The target is the acyl carrier protein of Escherichia.

Target sequence: MIQNDKVFTSICSIIAEAKGISQDDITPKTRLSSLGLDSLDFVELMVLCKREFAVNISSSFLSENKDISILQLCDYINTEVKAMSRNSS

Starting nanobody, numbered sequentially like the target: QVQLQESGGGLVQAGGSLRLSCAASERLSSLGLVGWFRQAPGREREFLAQIRISSGSAYYAESVKDRTTISRDNAKNTVYLEMNNLNADDTGIYFCAALKILDKAGLEFEEYWGQGTQVTVSS

Computed backbone of the complex, before any changes:
């Protein structure tokens, strides 16, 4: 079911494009640290989330959590999306 | 401080093509990402395309990807946007923007924006 999540799909798509790998090589258990992401890749993810989901991922969160899985990152983003909904009144 | 200058805007016929240039005041290799956005009157700024300078890898907004190409020429310090099959909805101000990493450990970056170039699509 996670594979149908819009956040998961978007994150995997931009990583696959940036690193020249197949989206099939990225799973929910994949660690960010194993993908060879550099600082620009992380900034690109931050910008994507702001643009696509209106979520501002803090630079401190990413710099302190570079060893989390794709699933953990998606869960964080989805939690922030729900928090934005509650605060939008 | 990076300065970006867009050019190539103006009046174009519906069904025609848009060819924009974004000239950077420093070498493109010092920039991470360069992208194009547009803003129609009364609307929010819309992402169109971005290119990673180191690899040439491009990412496009779904709404325009079938008719849009972003490219770079490192020798000229310039990034280009081509868009075909224009219609009235493509009218707006087109902006070039760049991201430069300032601190890799802290993920600190700076955004630079051009002044924009007007594109008007006529029937």
């Amino acid at each position: 079911m996670i594979q149908n999540d819009k956040v998961f799909t978007s994150i995997c798509s931009i990583i696959a494009e940036a690193k020249g790998i197949s989206q099939d090589d990225i799973t929910p258990k994949t660690r960010l640290s194993s993908l060879g992401l550099d600082s620009l890749d992380f900034v690109e993810l931050m910008v994507l989330c702001k643009r696509e989901f209106a979520v501002n991922i803090s630079s401190s969160f990413l710099s302190e959590n570079k060893d989390i899985s794709i699933l953990q990152l998606c869960d964080y983003i989805n939690t922030e999306v729900k928090a934005m909904s509650r605060n939008s009144s | 401080q990076v300065q970006l200058q867009e050019s190539g805007g103006g009046l174009v016929q519906a069904g025609g093509s848009l060819r924009l240039s974004c000239a950077a005041s420093e070498r493109l290799s010092s920039l991470g990402l360069v992208g194009w956005f547009r803003q129609a009157p009364g609307r929010e700024r819309e992402f169109l395309a971005q290119i990673r300078i180191s690899s040439g890898s491009a990412y496009y907004a779904e709404s325009v990807k079938d008719r849009t190409t972003i490219s770079r020429d490192n020798a000229k310090n310039t990034v280009y946007l081509e868009m075909n099959n224009l219609n009235a909805d493509d009218t707006g101000i087109y902006f070039c923007a760049a991201l430069k990493i300032l601190d890799k450990a802290g993920l600190e970056f700076e955004e630079y924006w051009g002044q924009g170039t007007q594109v008007t699509v006529s029937s």

All structures and binding effects here are computed rather than measured, and may be mistaken.

## Variant 1: L33R and F109Y

Introducing L33R and F109Y into the binder greatly decreases its predicted affinity for the target. In the starting design, L33 of CDR1 rests against target L40 and E44, and F109 of CDR3 against target V43 and M46. The variant cannot be placed reliably, so its contacts are unknown. Arginine could pair with E44, but may be too long and polar beside L40. Neither substitution can be blamed individually.

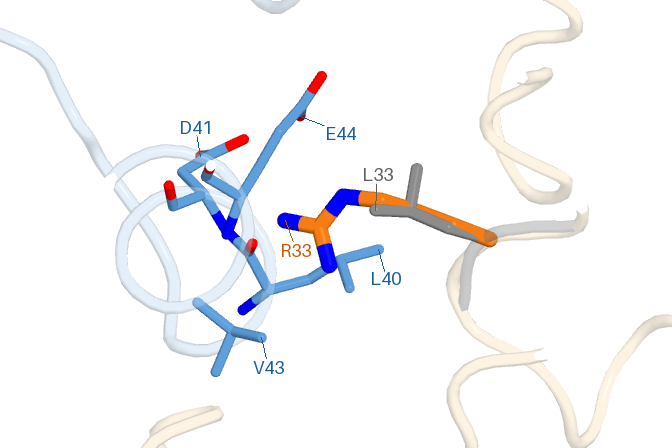
L33R overlaid on the earlier pose near target L40 and E44, with the old side chain gray, the new one orange and target residues blue. Only one of the repeated predictions is pictured each time, with dashes for its possible hydrogen bonds; the text counts only contacts that most of the models share.

## Variant 2: I101W and L107Y

I101W and L107Y together make the binder stick much less tightly in the prediction. Both lie in CDR3, where I101 covers target L40 and V43, and L107 nestles among target S39, F42, S59, L62 and S63. No convincing pose emerges with the aromatic replacements. One or both rings may be too bulky for surfaces that accommodate branched aliphatic side chains.

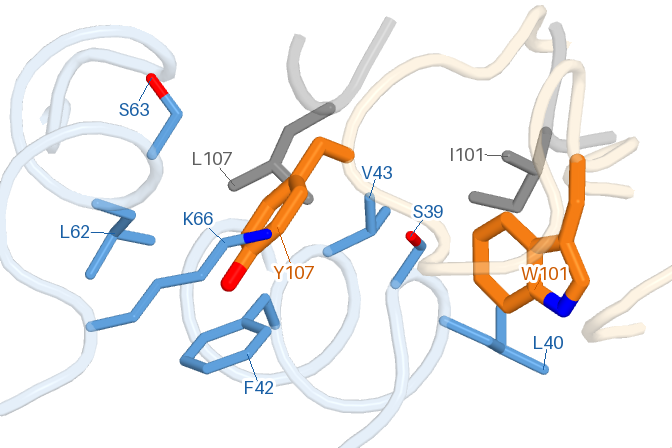
I101W and L107Y overlaid on the earlier pose, near target L40, F42, V43 and L62.

## Variant 3: L107R

L107R, when placed in the best design so far, shifts predicted binding unfavorably. The leucine's contacts give way to an uncertain pose. Target F42 and L62 offer a charged group nothing to pair with, so the likely cost is shedding water from arginine while giving up a hydrophobic fit.

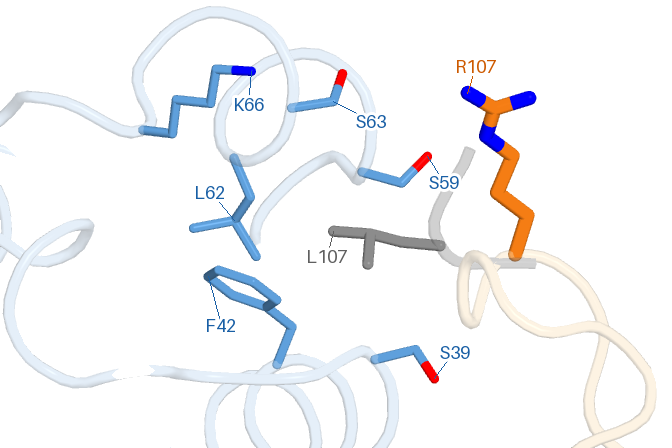
L107R with target S39, F42, S59, L62 and S63.

## Variant 4: G32R and L107R

Introducing G32R along with L107R sharply lowers the computed affinity. G32 of CDR1 only grazes target L40 in the starting design, and the variant has no dependable pose. The decline exceeds that of L107R alone, hinting that a long, charged side chain at binder position 32 adds a penalty of its own.

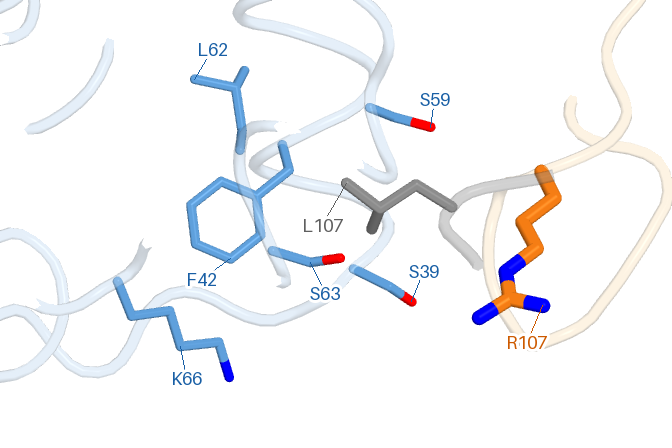
L107R in the double variant, with target F42, S59 and L62.

## Variant 5: S57D

Put simply, S57D is predicted to make this binder stick far less tightly. S57 of CDR2 forms a hydrogen bond with the backbone of target E17, whereas the aspartate variant finds no clear binding position. Aspartate ordinarily cannot donate a hydrogen bond as serine does, and it brings a negative charge close to a glutamate. Either could account for the loss.

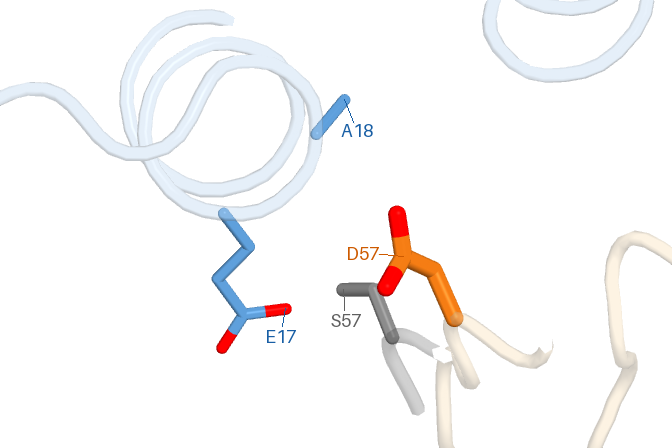
S57D beside target E17 and A18.

## Variant 6: L33V and Y59P

L33V and Y59P, placed in the best design so far, shift modelled binding strongly for the worse. The original L33 reaches target L40 and E44, and Y59 of CDR2 leans on target I14. The new arrangement is unresolved. Valine shortens the reach, while proline removes a ring and constrains the backbone, so lost packing and a distorted CDR2 are both plausible.

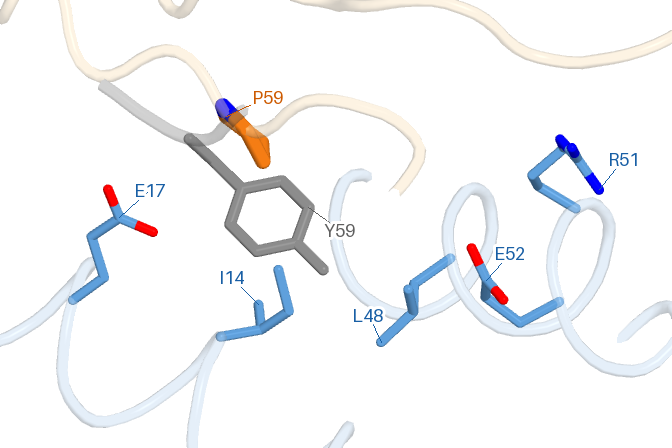
Y59P near target I14, E17 and L48.

## Variant 7: Q50Y

Introducing Q50Y decreases the binder's predicted affinity. Q50 of CDR2 hydrogen-bonds to target E44, and with tyrosine the model no longer settles on a pose. Tyrosine can also donate a hydrogen bond, but its hydroxyl sits at the end of a rigid ring. The flexible glutamine probably meets the carboxylate more easily.

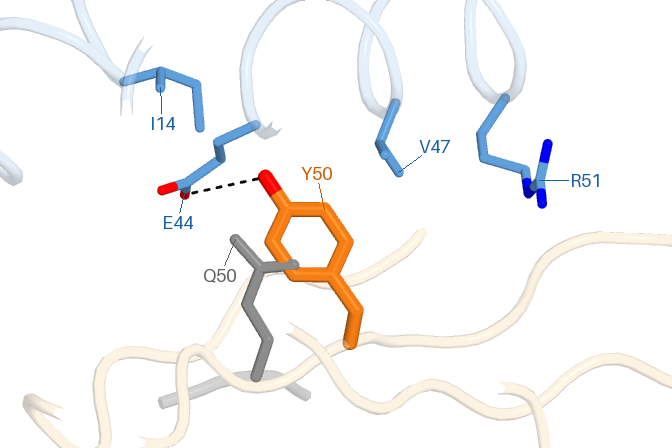
Q50Y with target I14, E44, V47 and R51.

## Variant 8: L33I, R52D and Y59F

With L33I, R52D and Y59F, the binder is expected to hold the target much more loosely, and its pose becomes uncertain. L33I reshapes the side chain against target L40 and E44, and Y59F removes a hydroxyl from the ring on target I14. R52D is more drastic, since R52 of CDR2 forms salt bridges with target D38, D41 and E44 and also lies against L40. Reversing its charge should turn attraction into repulsion, making it the leading suspect, although it is not tested alone.

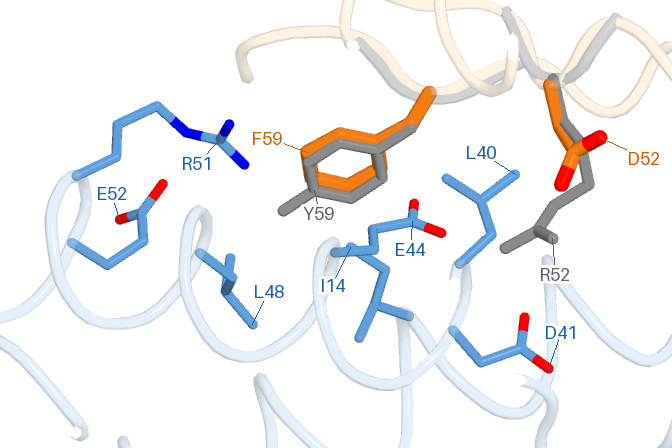
R52D and Y59F overlaid on the earlier pose, near target I14, L40, D41 and E44.

## Variant 9: G32A and L33G

G32A and L33G, added to the best design so far, move predicted binding in an unfavorable direction. A methyl group appears where the binder skims target L40, while the leucine covering L40 and E44 disappears. No trustworthy pose remains. Lost packing or an altered CDR1 shape could be responsible, as the flexible glycine has moved along by one position.

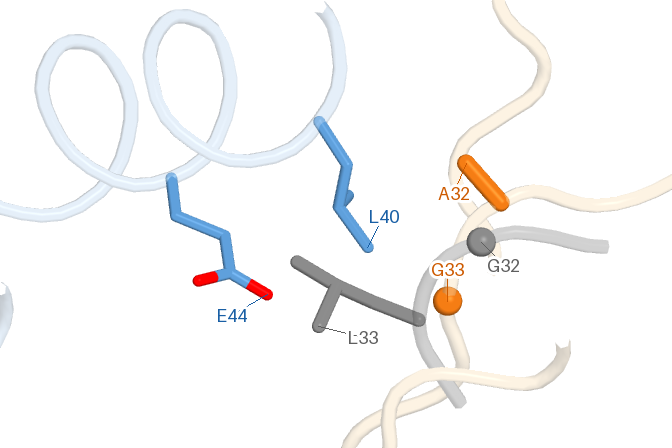
G32A and L33G beside target L40 and E44.

## Variant 10: S57G, I101L and L107I

Introducing S57G, I101L and L107I leaves the computed affinity about unchanged. G57 gives up the hydrogen bond to target E17, while L101 still covers target L40 and V43. I107 keeps target F42, S59 and L62, but trades S39 and S63 for V43 and M46. Binder K104 also stops packing against target S39. Conserving hydrophobic character seems to preserve the fit, though gains may be masking losses. The starting design remains the best so far.

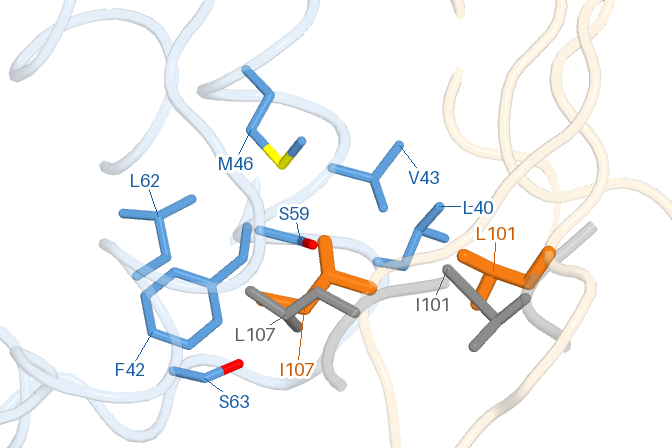
I101L and L107I with target L40, F42, V43, M46 and L62.

## Variant 11: I101L

On its own, I101L is predicted to make the binder stick more tightly. Where isoleucine presses on target L40 and V43, leucine only brushes them and S39. Nearby, binder L107 gains target V43 and loses S63. Moving the side-chain branch outward may let CDR3 settle better, though the contacts do not fully explain the gain. The result also suggests that S57G and L107I together offset this benefit in the previous variant. I101L is carried forward.

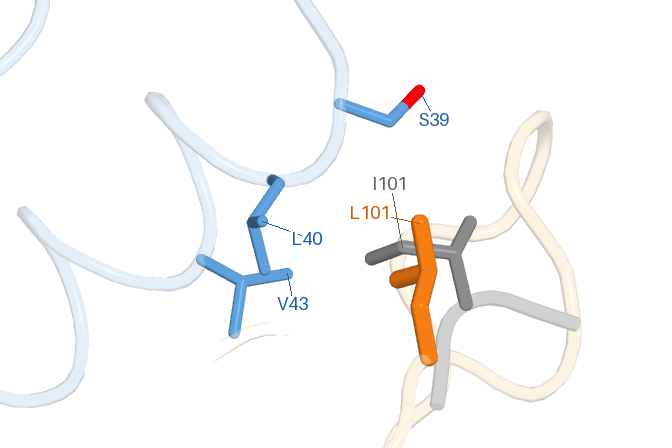
I101L beside target S39, L40 and V43.

## Variant 12: K104I

K104I, when placed in the best design so far, shifts computed binding unfavorably. At this CDR3 position, lysine and isoleucine both lie against target S39 and hydrogen-bond to it through the backbone. The contacts therefore do not explain the decline, and lysine stays.

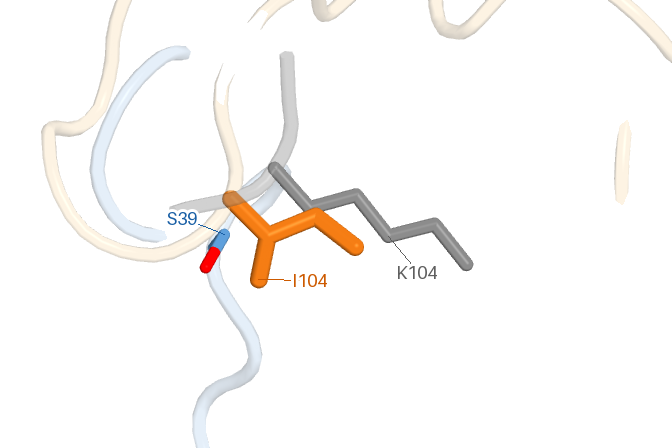
K104I next to target S39.

## Variant 13: Y59L and L101S

Introducing Y59L and L101S greatly reduces the predicted affinity. In the best design so far, Y59 spreads across target S13, I14 and E17, and L101 lightly meets target S39, L40 and V43. The variant has no credible pose. Leucine lacks the ring's broad face and serine offers little hydrophobic surface, so the binder may lose its hold in both places.

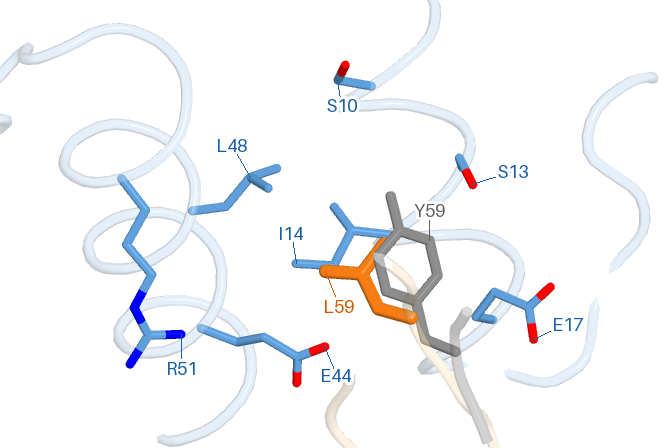
Y59L near target S13, I14, E17 and L48.

## Variant 14: K104P and F109Y

K104P and F109Y together make the binder stick more tightly in the model. P104 no longer packs against target S39 but keeps the backbone hydrogen bond, presumably through its carbonyl, since proline has no amide hydrogen. Y109 covers target V43 and V47 just as the phenylalanine it replaces does, and binder L101 now sits firmly on target L40 and V43.

Proline may steady CDR3 in a useful shape, but the credit cannot be divided. Tyrosine is tolerated here, which points toward L33R as the trouble in variant 1. Both substitutions are carried forward.

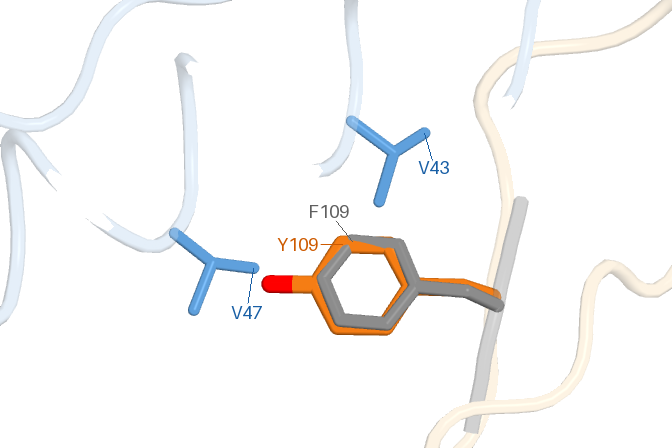
F109Y with target V43 and V47.

## Variant 15: Y59H, G106K and L107D

Y59H, G106K and L107D, placed in the best design so far, shift predicted binding very unfavorably. Beforehand, Y59 lies across target S13, I14, E17 and L48, G106 of CDR3 makes a backbone hydrogen bond to target S39, and L107 contacts target S39, F42, V43 and S59. Afterward, the binder's position is undetermined. A charge beside F42 is a likely liability, as with L107R, though the other substitutions may contribute.

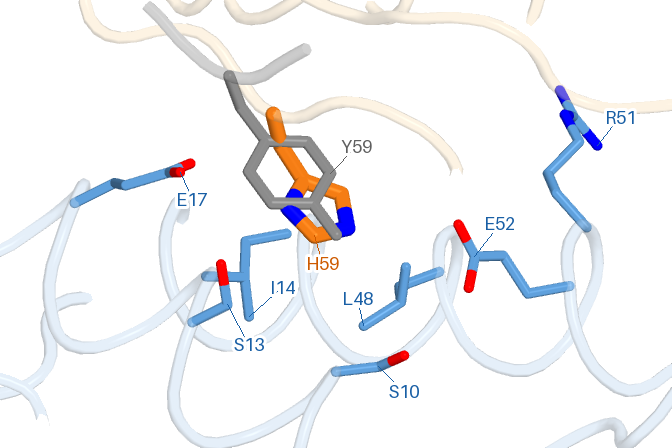
Y59H near target S13, I14, E17 and L48.

## Variant 16: Y59N

Introducing Y59N decreases the binder's modelled affinity. Asparagine retains contact with target E17 but loses S13, I14 and L48. This single substitution suggests that the site needs a large side chain to span the hydrophobic I14 and L48, which a short amide cannot do.

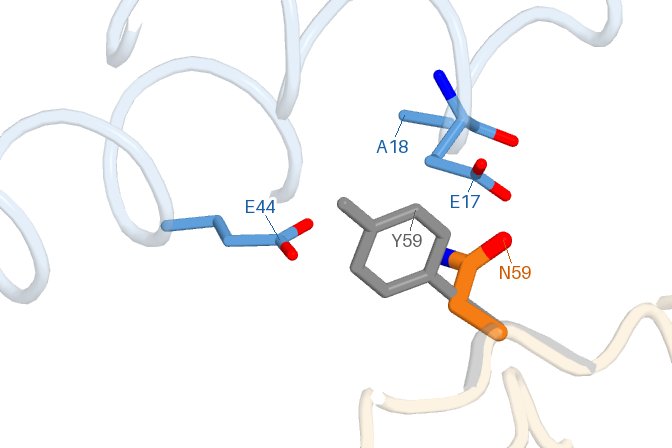
Y59N with the old binder overlaid on the new pose, near target E17, A18 and E44.

## Variant 17: G106L, E110T and E111F

Put simply, the CDR3 substitutions G106L, E110T and E111F are predicted to make the binder stick more tightly. L106 lacks glycine's backbone hydrogen bond to target S39 and only grazes target S59. Position 110 makes no lasting contact with either side chain. F111 rests on target V47, which glutamate scarcely reaches, while binder Y59 loses target E17.

The added hydrophobic contact may help, as may removing negative charge from a binder that faces an acidic surface. None of the substitutions is tested alone, and all are kept.

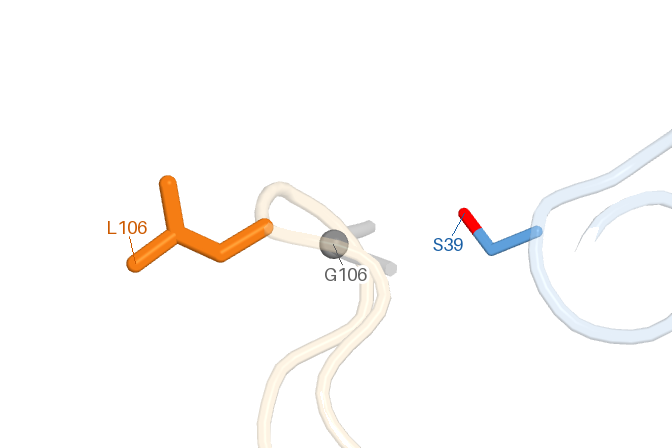
G106L near target S39.

## What the target wants from a binder

The best design overall carries I101L, K104P, G106L, F109Y, E110T and E111F, all in CDR3. Its predicted binding is far better than that of the starting nanobody, with moderate confidence in the modelled interface.

Its sequence is: QVQLQESGGGLVQAGGSLRLSCAASERLSSLGLVGWFRQAPGREREFLAQIRISSGSAYYAESVKDRTTISRDNAKNTVYLEMNNLNADDTGIYFCAALKLLDPALLEYTFYWGQGTQVTVSS

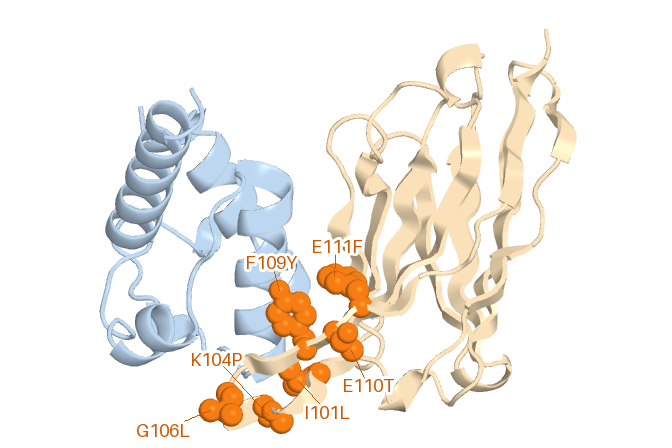
The final complex, with the target pale blue, the binder pale orange and side chains that differ from the start shown as orange spheres.

The predictions favor hydrophobic cover for the target helix that carries F42, V43, M46 and V47. Binder L107 sits against F42, V43 and M46, L99 on V43, and the rings of Y109 and F111 on V47. Leucine is preferred to isoleucine at binder position 101, which ends up against target S39, and proline at 104 is compatible with the backbone hydrogen bond to that serine.

For the acidic target residues D38, D41 and E44, the favored designs keep a positive charge at binder R52 and a flexible hydrogen-bond donor at Q50. They also retain binder L33 against target E44, the small S57 by the backbone of target E17, the broad Y59 across target S13, I14 and L48, and framework F47 against target R51.

Single substitutions argue against arginine at binder position 107, aspartate at 57, tyrosine at 50, asparagine at 59 and isoleucine at 104. Combined substitutions give weaker grounds for avoiding charge reversal at 52, bulky rings at 101 and 107, and changes at 32 and 33. Overall, the predictions favor preserving the CDR2 contacts while refining the shape and hydrophobic surface of CDR3.